# Reading a nanobody interface with UPF0122 protein NZ47_11500

An arginine beside a histidine on one helix marks this site on the target, UPF0122 protein NZ47_11500 from Anaerovibrio. The site also takes in the N-terminal helix and a loop near the C-terminus.

Target sequence: MLEQRLYLAELFDIYGPLLTDKQQKCLSMHLFEDFSMSEIGEDLAVSRQAVYDILHRSEQTMAAYEEKLGLAQRLREQRHELTEIYDDISRLSSNKKIDEKEANHILMKLAPYTSKVQEELD

Starting nanobody: ELQLVESGGGLVQAGGSLTVSCAASGFEFSTSAMGWSRQAPGKERELVAYIKPDGSTMYEDTVKGRFTISRDNAKNTLYLQMNSLKPEDTAMYYCARLEYRTNRPFYWGQGTQVTVSG

Folding the sequences together gives this model.
Amino acid sequence: MLEQRLYLAELFDIYGPLLTDKQQKCLSMHLFEDFSMSEIGEDLAVSRQAVYDILHRSEQTMAAYEEKLGLAQRLREQRHELTEIYDDISRLSSNKKIDEKEANHILMKLAPYTSKVQEELD
Amino acid sequence: ELQLVESGGGLVQAGGSLTVSCAASGFEFSTSAMGWSRQAPGKERELVAYIKPDGSTMYEDTVKGRFTISRDNAKNTLYLQMNSLKPEDTAMYYCARLEYRTNRPFYWGQGTQVTVSG
């Protein structure tokens, strides 16, 4: 499922460095390169079932880290709150309640920590 | 006050088409990743499509080729064109605001019901 795959990608972004090189390769190919388990197996010279087992074990390992550490959840909550602040400042600027240039400086500092797209900002 | 208001749901026969819309306000729509989730009776809500600010899209396998997500940044409106509808597409459809980096939903509207008979 798409949403479950996106959650796994979020965990991998945080906990991936703690996994073995083989686990990281399998996950990266599966999550970001859209390779099938058969294609990953051909690349690693293992069976499709072995790829499934590696992916499943890797998912369980990251879920266990998240159960103990809760870093993904804490970062999501923080990004949510900072996004609300970003939106409030943007709204105040649009309503001319604060200076536009000062607002843009604040918004540029906030943007990396929010859920918003990070395009190059002038 | 962030708001997502869906509309356009209804009853449609299998094989038919329907477009649902979402009016967004309270945030900068043009720089936000947006998507559609759905929740069928007795099932968990699932993301079925998303669209990034640059126009790139992604679809759940079960809807790929039948559904088209689009956005109109001038009107702050998100669309989902649904073709070749099946009874299994029956669900409450929610407009969603997504985190750009993860593409995971973090805010949903109230939803609009789509019922496919037949």

Every structure and binding outcome here comes from computation, not experiment. Numbering is sequential along each chain and follows no antibody scheme.

The nanobody's framework and CDR2 cover target Met1, Leu2 and Glu3, its CDR1 reaches target Asp87 and Arg91, and its CDR3 spans the helices and loop around target Arg79. Each design makes one or more swaps in the template, meaning the best binder so far, and is compared with it.

## CDR3 and CDR1 against the helices

Problem: What does Glu99→Lys + Arg104→Lys do to the starting nanobody?

Solution: The pair is expected to reduce affinity. In the template, Glu99 forms a salt bridge with target Arg79, and Arg104 with target Glu10. The variant cannot be placed reliably. Charge reversal beside target Arg79 is a plausible cause, but the swaps are not separated.

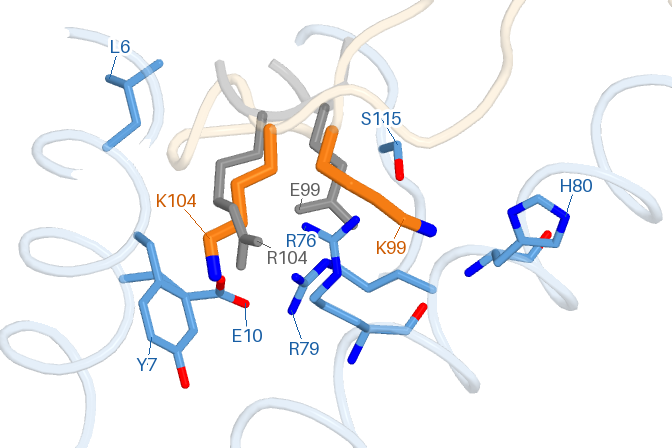
Glu99→Lys + Arg104→Lys laid onto the template's pose, with old side chains gray, new ones orange and target residues, including Glu10 and Arg79, blue. Throughout, dashed lines are the polar contacts of just the one model drawn; the text goes by what most predictions agree on, which may be fewer bonds.

Problem: How does Glu28→Pro fare in CDR1?

Solution: The predicted effect is negative. Binder Glu28 only grazes target Tyr86, Asp87 and Lys116, so its contacts hardly explain why the pose becomes uncertain. Proline may restrict the loop's backbone unfavorably.

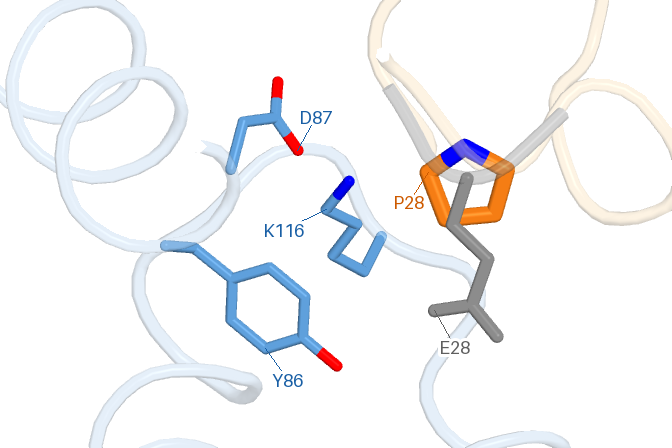
Glu28→Pro near target Tyr86, Asp87 and Lys116.

Problem: What follows from Arg104→Leu in CDR3?

Solution: This swap is expected to enhance affinity, and the design becomes the template. Arginine pairs with target Glu10 but sits near the like-charged target Arg76. Leucine gives up the salt bridge and rests against target Leu6, Tyr7 and Glu10, probably keeping hydrophobic contact while relieving repulsion.

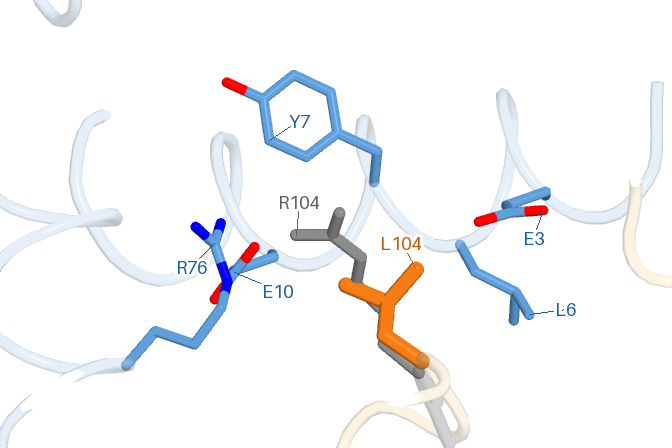
Arg104→Leu among target Leu6, Tyr7, Glu10 and Arg76.

Problem: What happens with Arg97→His at the base of CDR3?

Solution: It is predicted to be strongly deleterious. Binder Arg97 forms a salt bridge with target Asp87, and the variant has no dependable pose. Histidine, shorter and mostly uncharged, is presumably a poor substitute in that pairing.

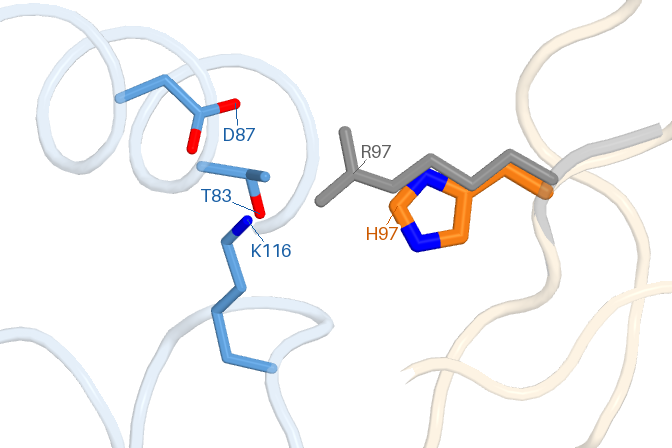
Arg97→His beside target Thr83, Asp87 and Lys116.

## CDR3 between the helices and the C-terminal loop

Problem: How does the target's loop receive Tyr100→Arg?

Solution: The swap is expected to hurt considerably. Tyrosine touches target Val117 and makes a backbone hydrogen bond with target Ser115. Arginine keeps both and adds hydrogen bonds to the target's Gln118 and Pro112 backbone. These contacts do not explain the result, though positive charge against target Lys116 may be costly.

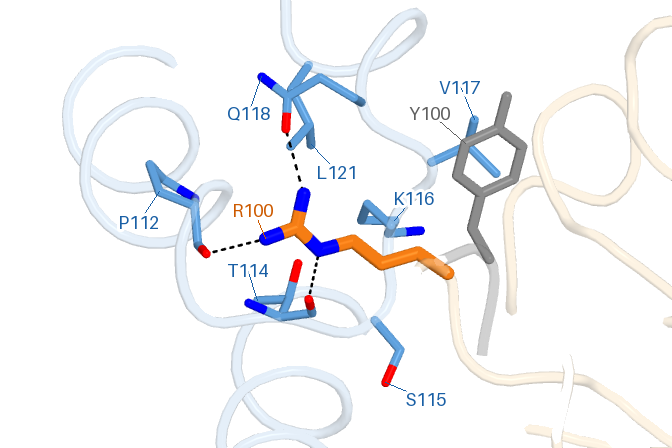
Tyr100→Arg with target Pro112, Ser115, Lys116, Val117 and Gln118.

Problem: What does a neutral amide do in Arg97→Asn?

Solution: It is expected to reduce affinity sharply. The salt bridge to target Asp87 disappears, and asparagine finds no lasting partner. Binder Glu99 gains packing against target Arg79 but loses its hydrogen bond to target His80, while binder Tyr100 loses its backbone bond to target Ser115. CDR3 appears to shift.

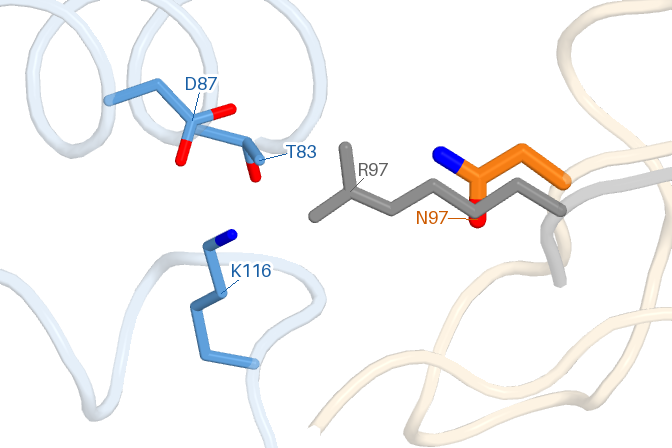
Arg97→Asn beside target Thr83, Asp87 and Lys116.

Problem: How do Glu99→Gln + Phe106→Tyr fare together?

Solution: Their predicted effect is strongly negative, and the pose is unresolved. Binder Glu99 engages the target's Arg79, His80 and Ser115, and binder Phe106 lies against that same histidine and serine. Either the lost charge or the added hydroxyl could be responsible.

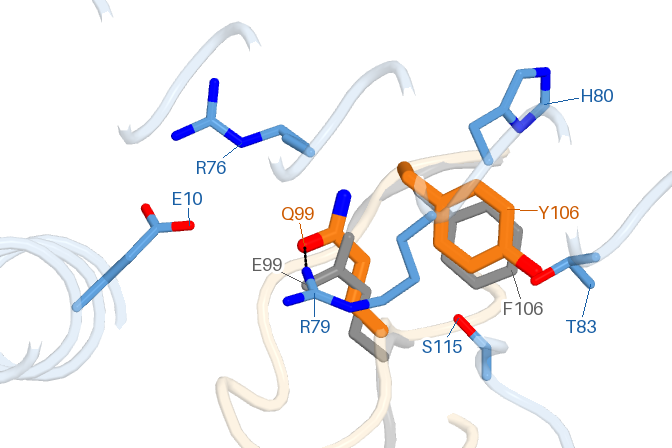
Glu99→Gln + Phe106→Tyr near target Arg79, His80 and Ser115.

Problem: What comes of Glu99→Leu?

Solution: Leucine is predicted to be highly deleterious, with no reliable placement of the binder. It can supply neither the salt bridge to target Arg79 nor the hydrogen bond to target His80, suggesting that this polar spot needs an acid.

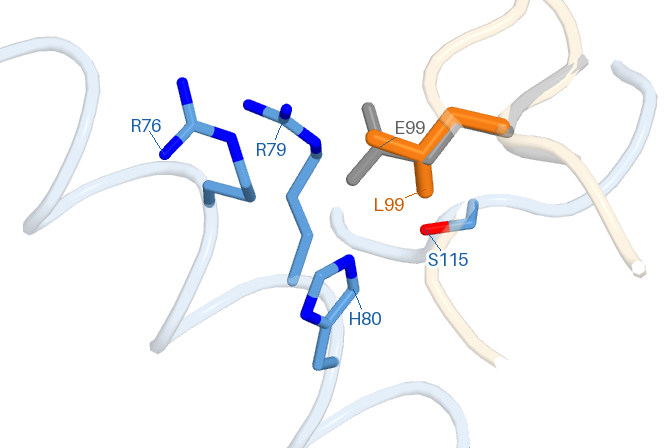
Glu99→Leu laid onto the template's pose, near target Arg79 and His80.

Problem: What does a large aromatic ring do in Arg97→Trp?

Solution: It is expected to hurt badly, and no trustworthy pose emerges. Like histidine and asparagine, tryptophan cannot reproduce the salt bridge to target Asp87. That pairing seems to outweigh arginine's closeness to the positive target Lys116.

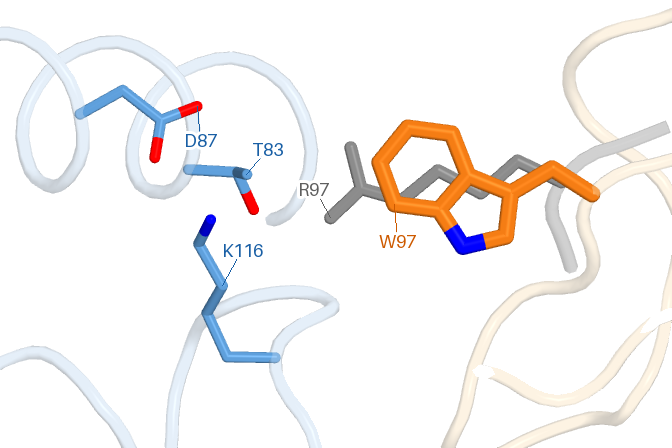
Arg97→Trp beside target Thr83, Asp87 and Lys116.

Problem: What is the effect of Tyr100→Gln + Asn103→Phe?

Solution: The pair is predicted to be beneficial, and both swaps enter the template. Binder Gln100 keeps the backbone bond to target Ser115 and trades packing on target Val117 for target Lys116, whose backbone it also hydrogen-bonds. Binder Phe103 retains asparagine's contact with target Leu6 and reaches target Gln118 and Asp122. Binder Arg101 gains a salt bridge to target Glu119. Neither swap can take sole credit.

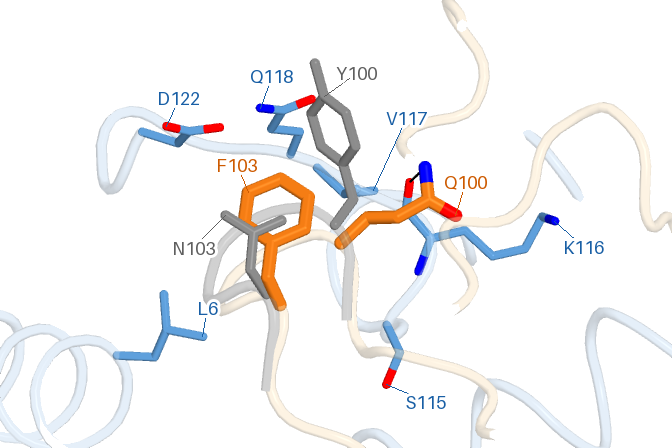
Tyr100→Gln + Asn103→Phe with target Leu6, Ser115, Lys116, Gln118 and Asp122.

## The nonpolar stretch of CDR3

Problem: How does Phe106→Arg compare with the template?

Solution: It is expected to reduce affinity greatly. The phenyl ring lies against target His80 and Ser115, whereas the arginine design has no settled pose. Lost ring packing and added positive charge near target Arg79 may both contribute.

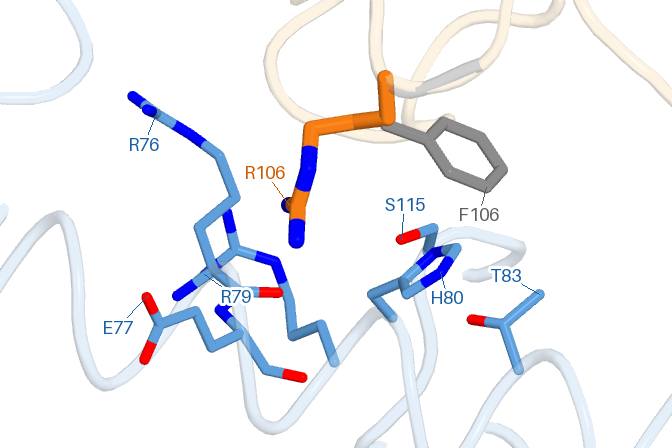
Phe106→Arg laid onto the template's pose, near target Arg79, His80 and Ser115.

Problem: And Phe106→Tyr on its own?

Solution: It is predicted to be neutral, so phenylalanine stays. Tyrosine keeps the contacts with target His80 and Ser115, although binder Arg101 loses its bridge to target Glu119. This tolerance points to Glu99→Gln as the likelier liability in the earlier pair, albeit on a different template.

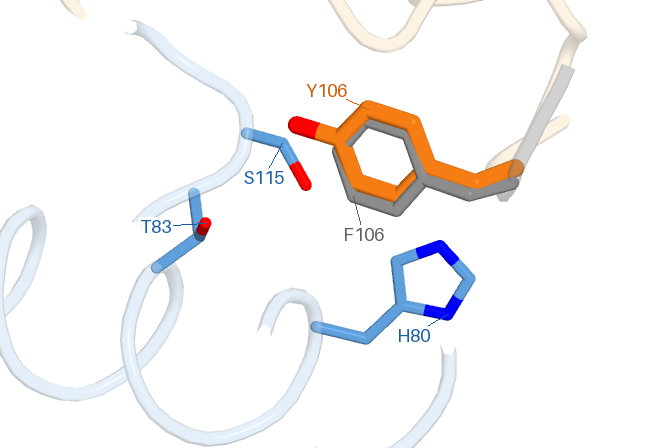
Phe106→Tyr beside target His80, Thr83 and Ser115.

Problem: What results from Phe103→Gly + Pro105→Leu?

Solution: The predicted effect is heavily negative, leaving the pose in doubt. Glycine removes the ring that meets target Leu6, Gln118 and Asp122. Binder Pro105 only brushes target Glu3 but may stiffen CDR3, so either swap could loosen the loop.

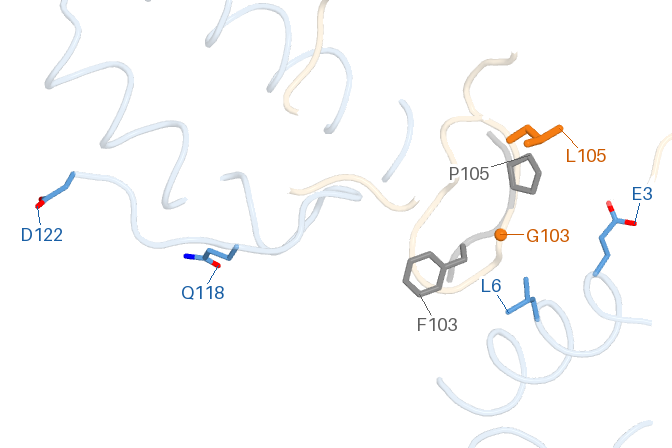
Phe103→Gly + Pro105→Leu near target Glu3, Leu6, Gln118 and Asp122.

Problem: How does Glu99→Gln + Phe103→Leu turn out?

Solution: This design is expected to hurt binding substantially and cannot be positioned with confidence. It removes the charge facing target Arg79 and shrinks the side chain on target Leu6. The charge loss fits the other results at binder position 99, but is not isolated here.

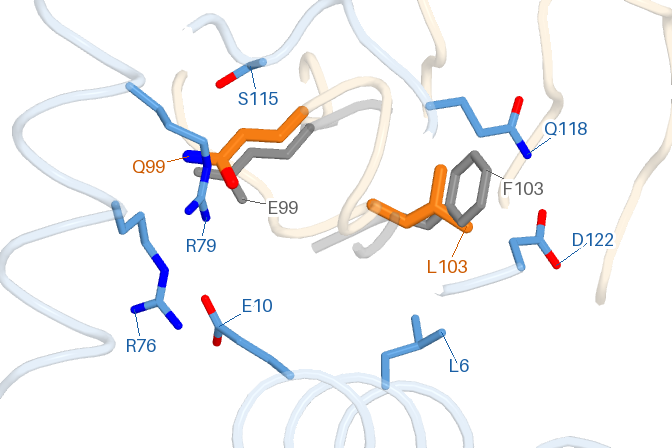
Glu99→Gln + Phe103→Leu laid onto the template's pose, near target Leu6, Arg79 and Ser115.

Problem: What does Leu104→Tyr do at the N-terminal helix?

Solution: It is predicted to be severely deleterious. Leucine fits against target Leu6, Tyr7 and Glu10, while tyrosine yields no convincing pose. Its broad, rigid ring may not suit the space.

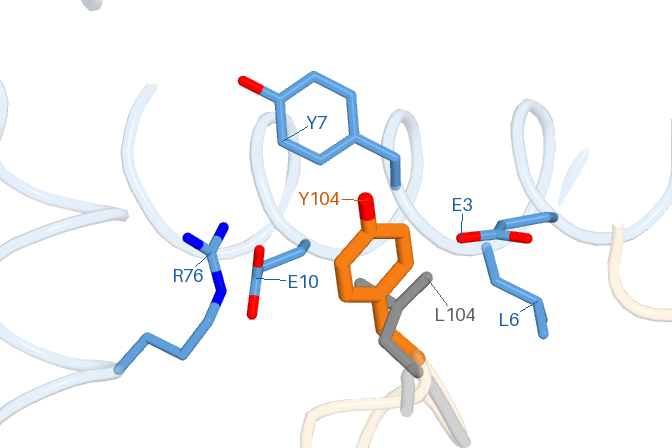
Leu104→Tyr among target Leu6, Tyr7 and Glu10.

Problem: What about Leu104→Asn?

Solution: Asparagine is expected to reduce affinity steeply, again with an uncertain pose. It is close to leucine in size but polar, which suggests that hydrophobic contact with target Leu6 and Tyr7 matters as well as shape.

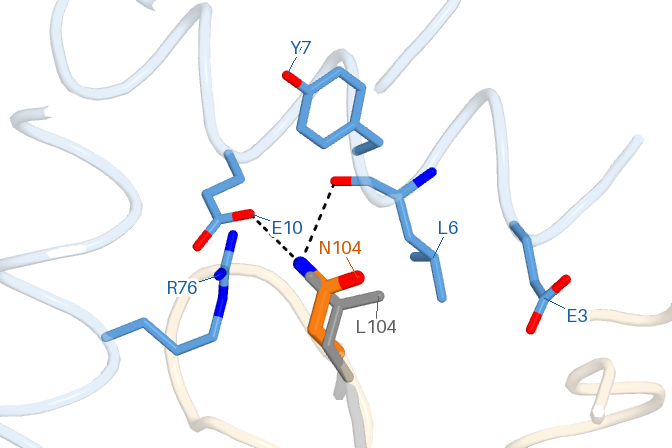
Leu104→Asn among target Leu6, Tyr7 and Glu10.

Problem: What changes with Phe103→Met?

Solution: Predicted affinity is about the same, and the template stands. Methionine still meets target Leu6 but leaves target Gln118 and Asp122, so those outer contacts look dispensable. Binder Arg101 loses its bridge to target Glu119, while the backbone of binder Gly26 gains a hydrogen bond to target Arg91.

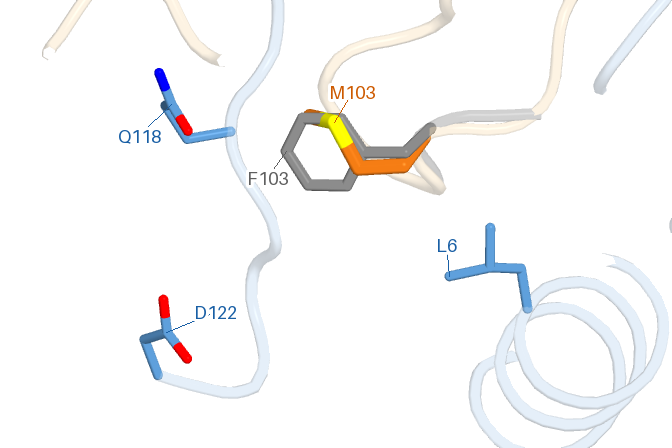
Phe103→Met near target Leu6, Gln118 and Asp122.

## Along the helix bearing target Arg79 and Asp87

Problem: How does Phe27→Ile in CDR1 affect the interface?

Solution: The predicted effect is strongly negative. Phenylalanine only skims target Asp87, and isoleucine makes no persistent contact. Yet binder Arg97 and Arg101 lose their salt bridges to target Asp87 and Glu119, and binder Gln100 loses its hydrogen bond to target Lys116. The ring may help hold CDR3 in position.

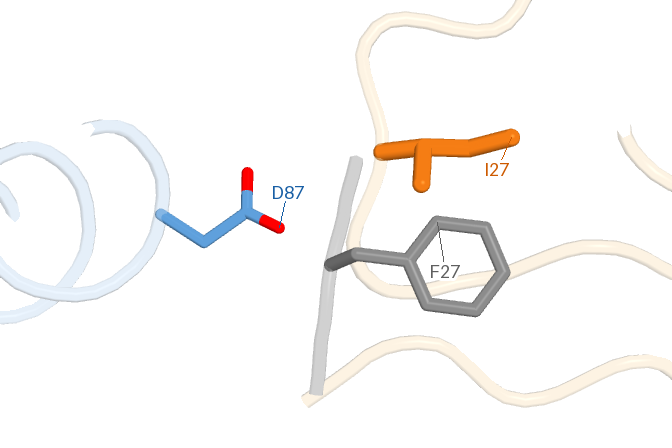
Phe27→Ile beside target Asp87.

Problem: What does a shorter side chain do in Glu99→Asp?

Solution: It is expected to help, and the swap is carried forward. Aspartate keeps the salt bridge to target Arg79, adds hydrogen bonds to target His80 and Ser115, and no longer sits close to target Glu10. The shorter acid probably places its charge with less repulsion. Binder Gly26 also gains a backbone bond to target Arg91, and binder Leu104 exchanges target Glu10 for Glu3.

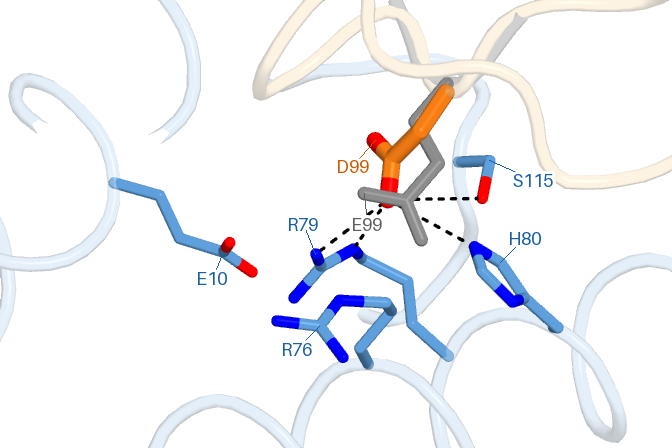
Glu99→Asp with target Glu10, Arg79, His80 and Ser115.

## The whole interface

The best design overall carries Glu99→Asp + Tyr100→Gln + Asn103→Phe + Arg104→Leu, which together are expected to enhance affinity greatly over the start.

Its sequence: ELQLVESGGGLVQAGGSLTVSCAASGFEFSTSAMGWSRQAPGKERELVAYIKPDGSTMYEDTVKGRFTISRDNAKNTLYLQMNSLKPEDTAMYYCARLDQRTFLPFYWGQGTQVTVSG

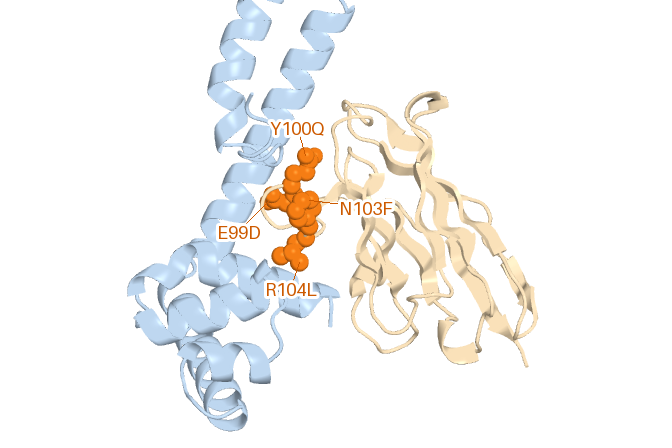
The final complex, with the target pale blue, the binder pale orange and side chains that differ from the start as orange spheres.

The predictions favor a binder with complementary charges along the target's helix: Arg97 facing target Asp87, and an acid at position 99, preferably aspartate, facing target Arg79 and His80. Around these they favor nonpolar packing, with leucine at 104 on target Leu6 and Tyr7, phenylalanine or methionine at 103 on target Leu6, and phenylalanine or tyrosine at 106 on target His80.

Binder Gln100, favored in combination with Phe103, holds the target's loop through a backbone bond to Ser115. Binder Phe27 appears worth keeping despite its scant direct contact. The framework and CDR2 contacts with the target's N-terminus persist, though no swap tests them.

On the binder, the predictions disfavor replacing Arg97, removing the acid at 99, placing arginine at 100 or 106, and putting tyrosine or asparagine at 104. They also caution against swaps likely to alter loop shape, such as proline at 28 or glycine at 103 combined with leucine at 105.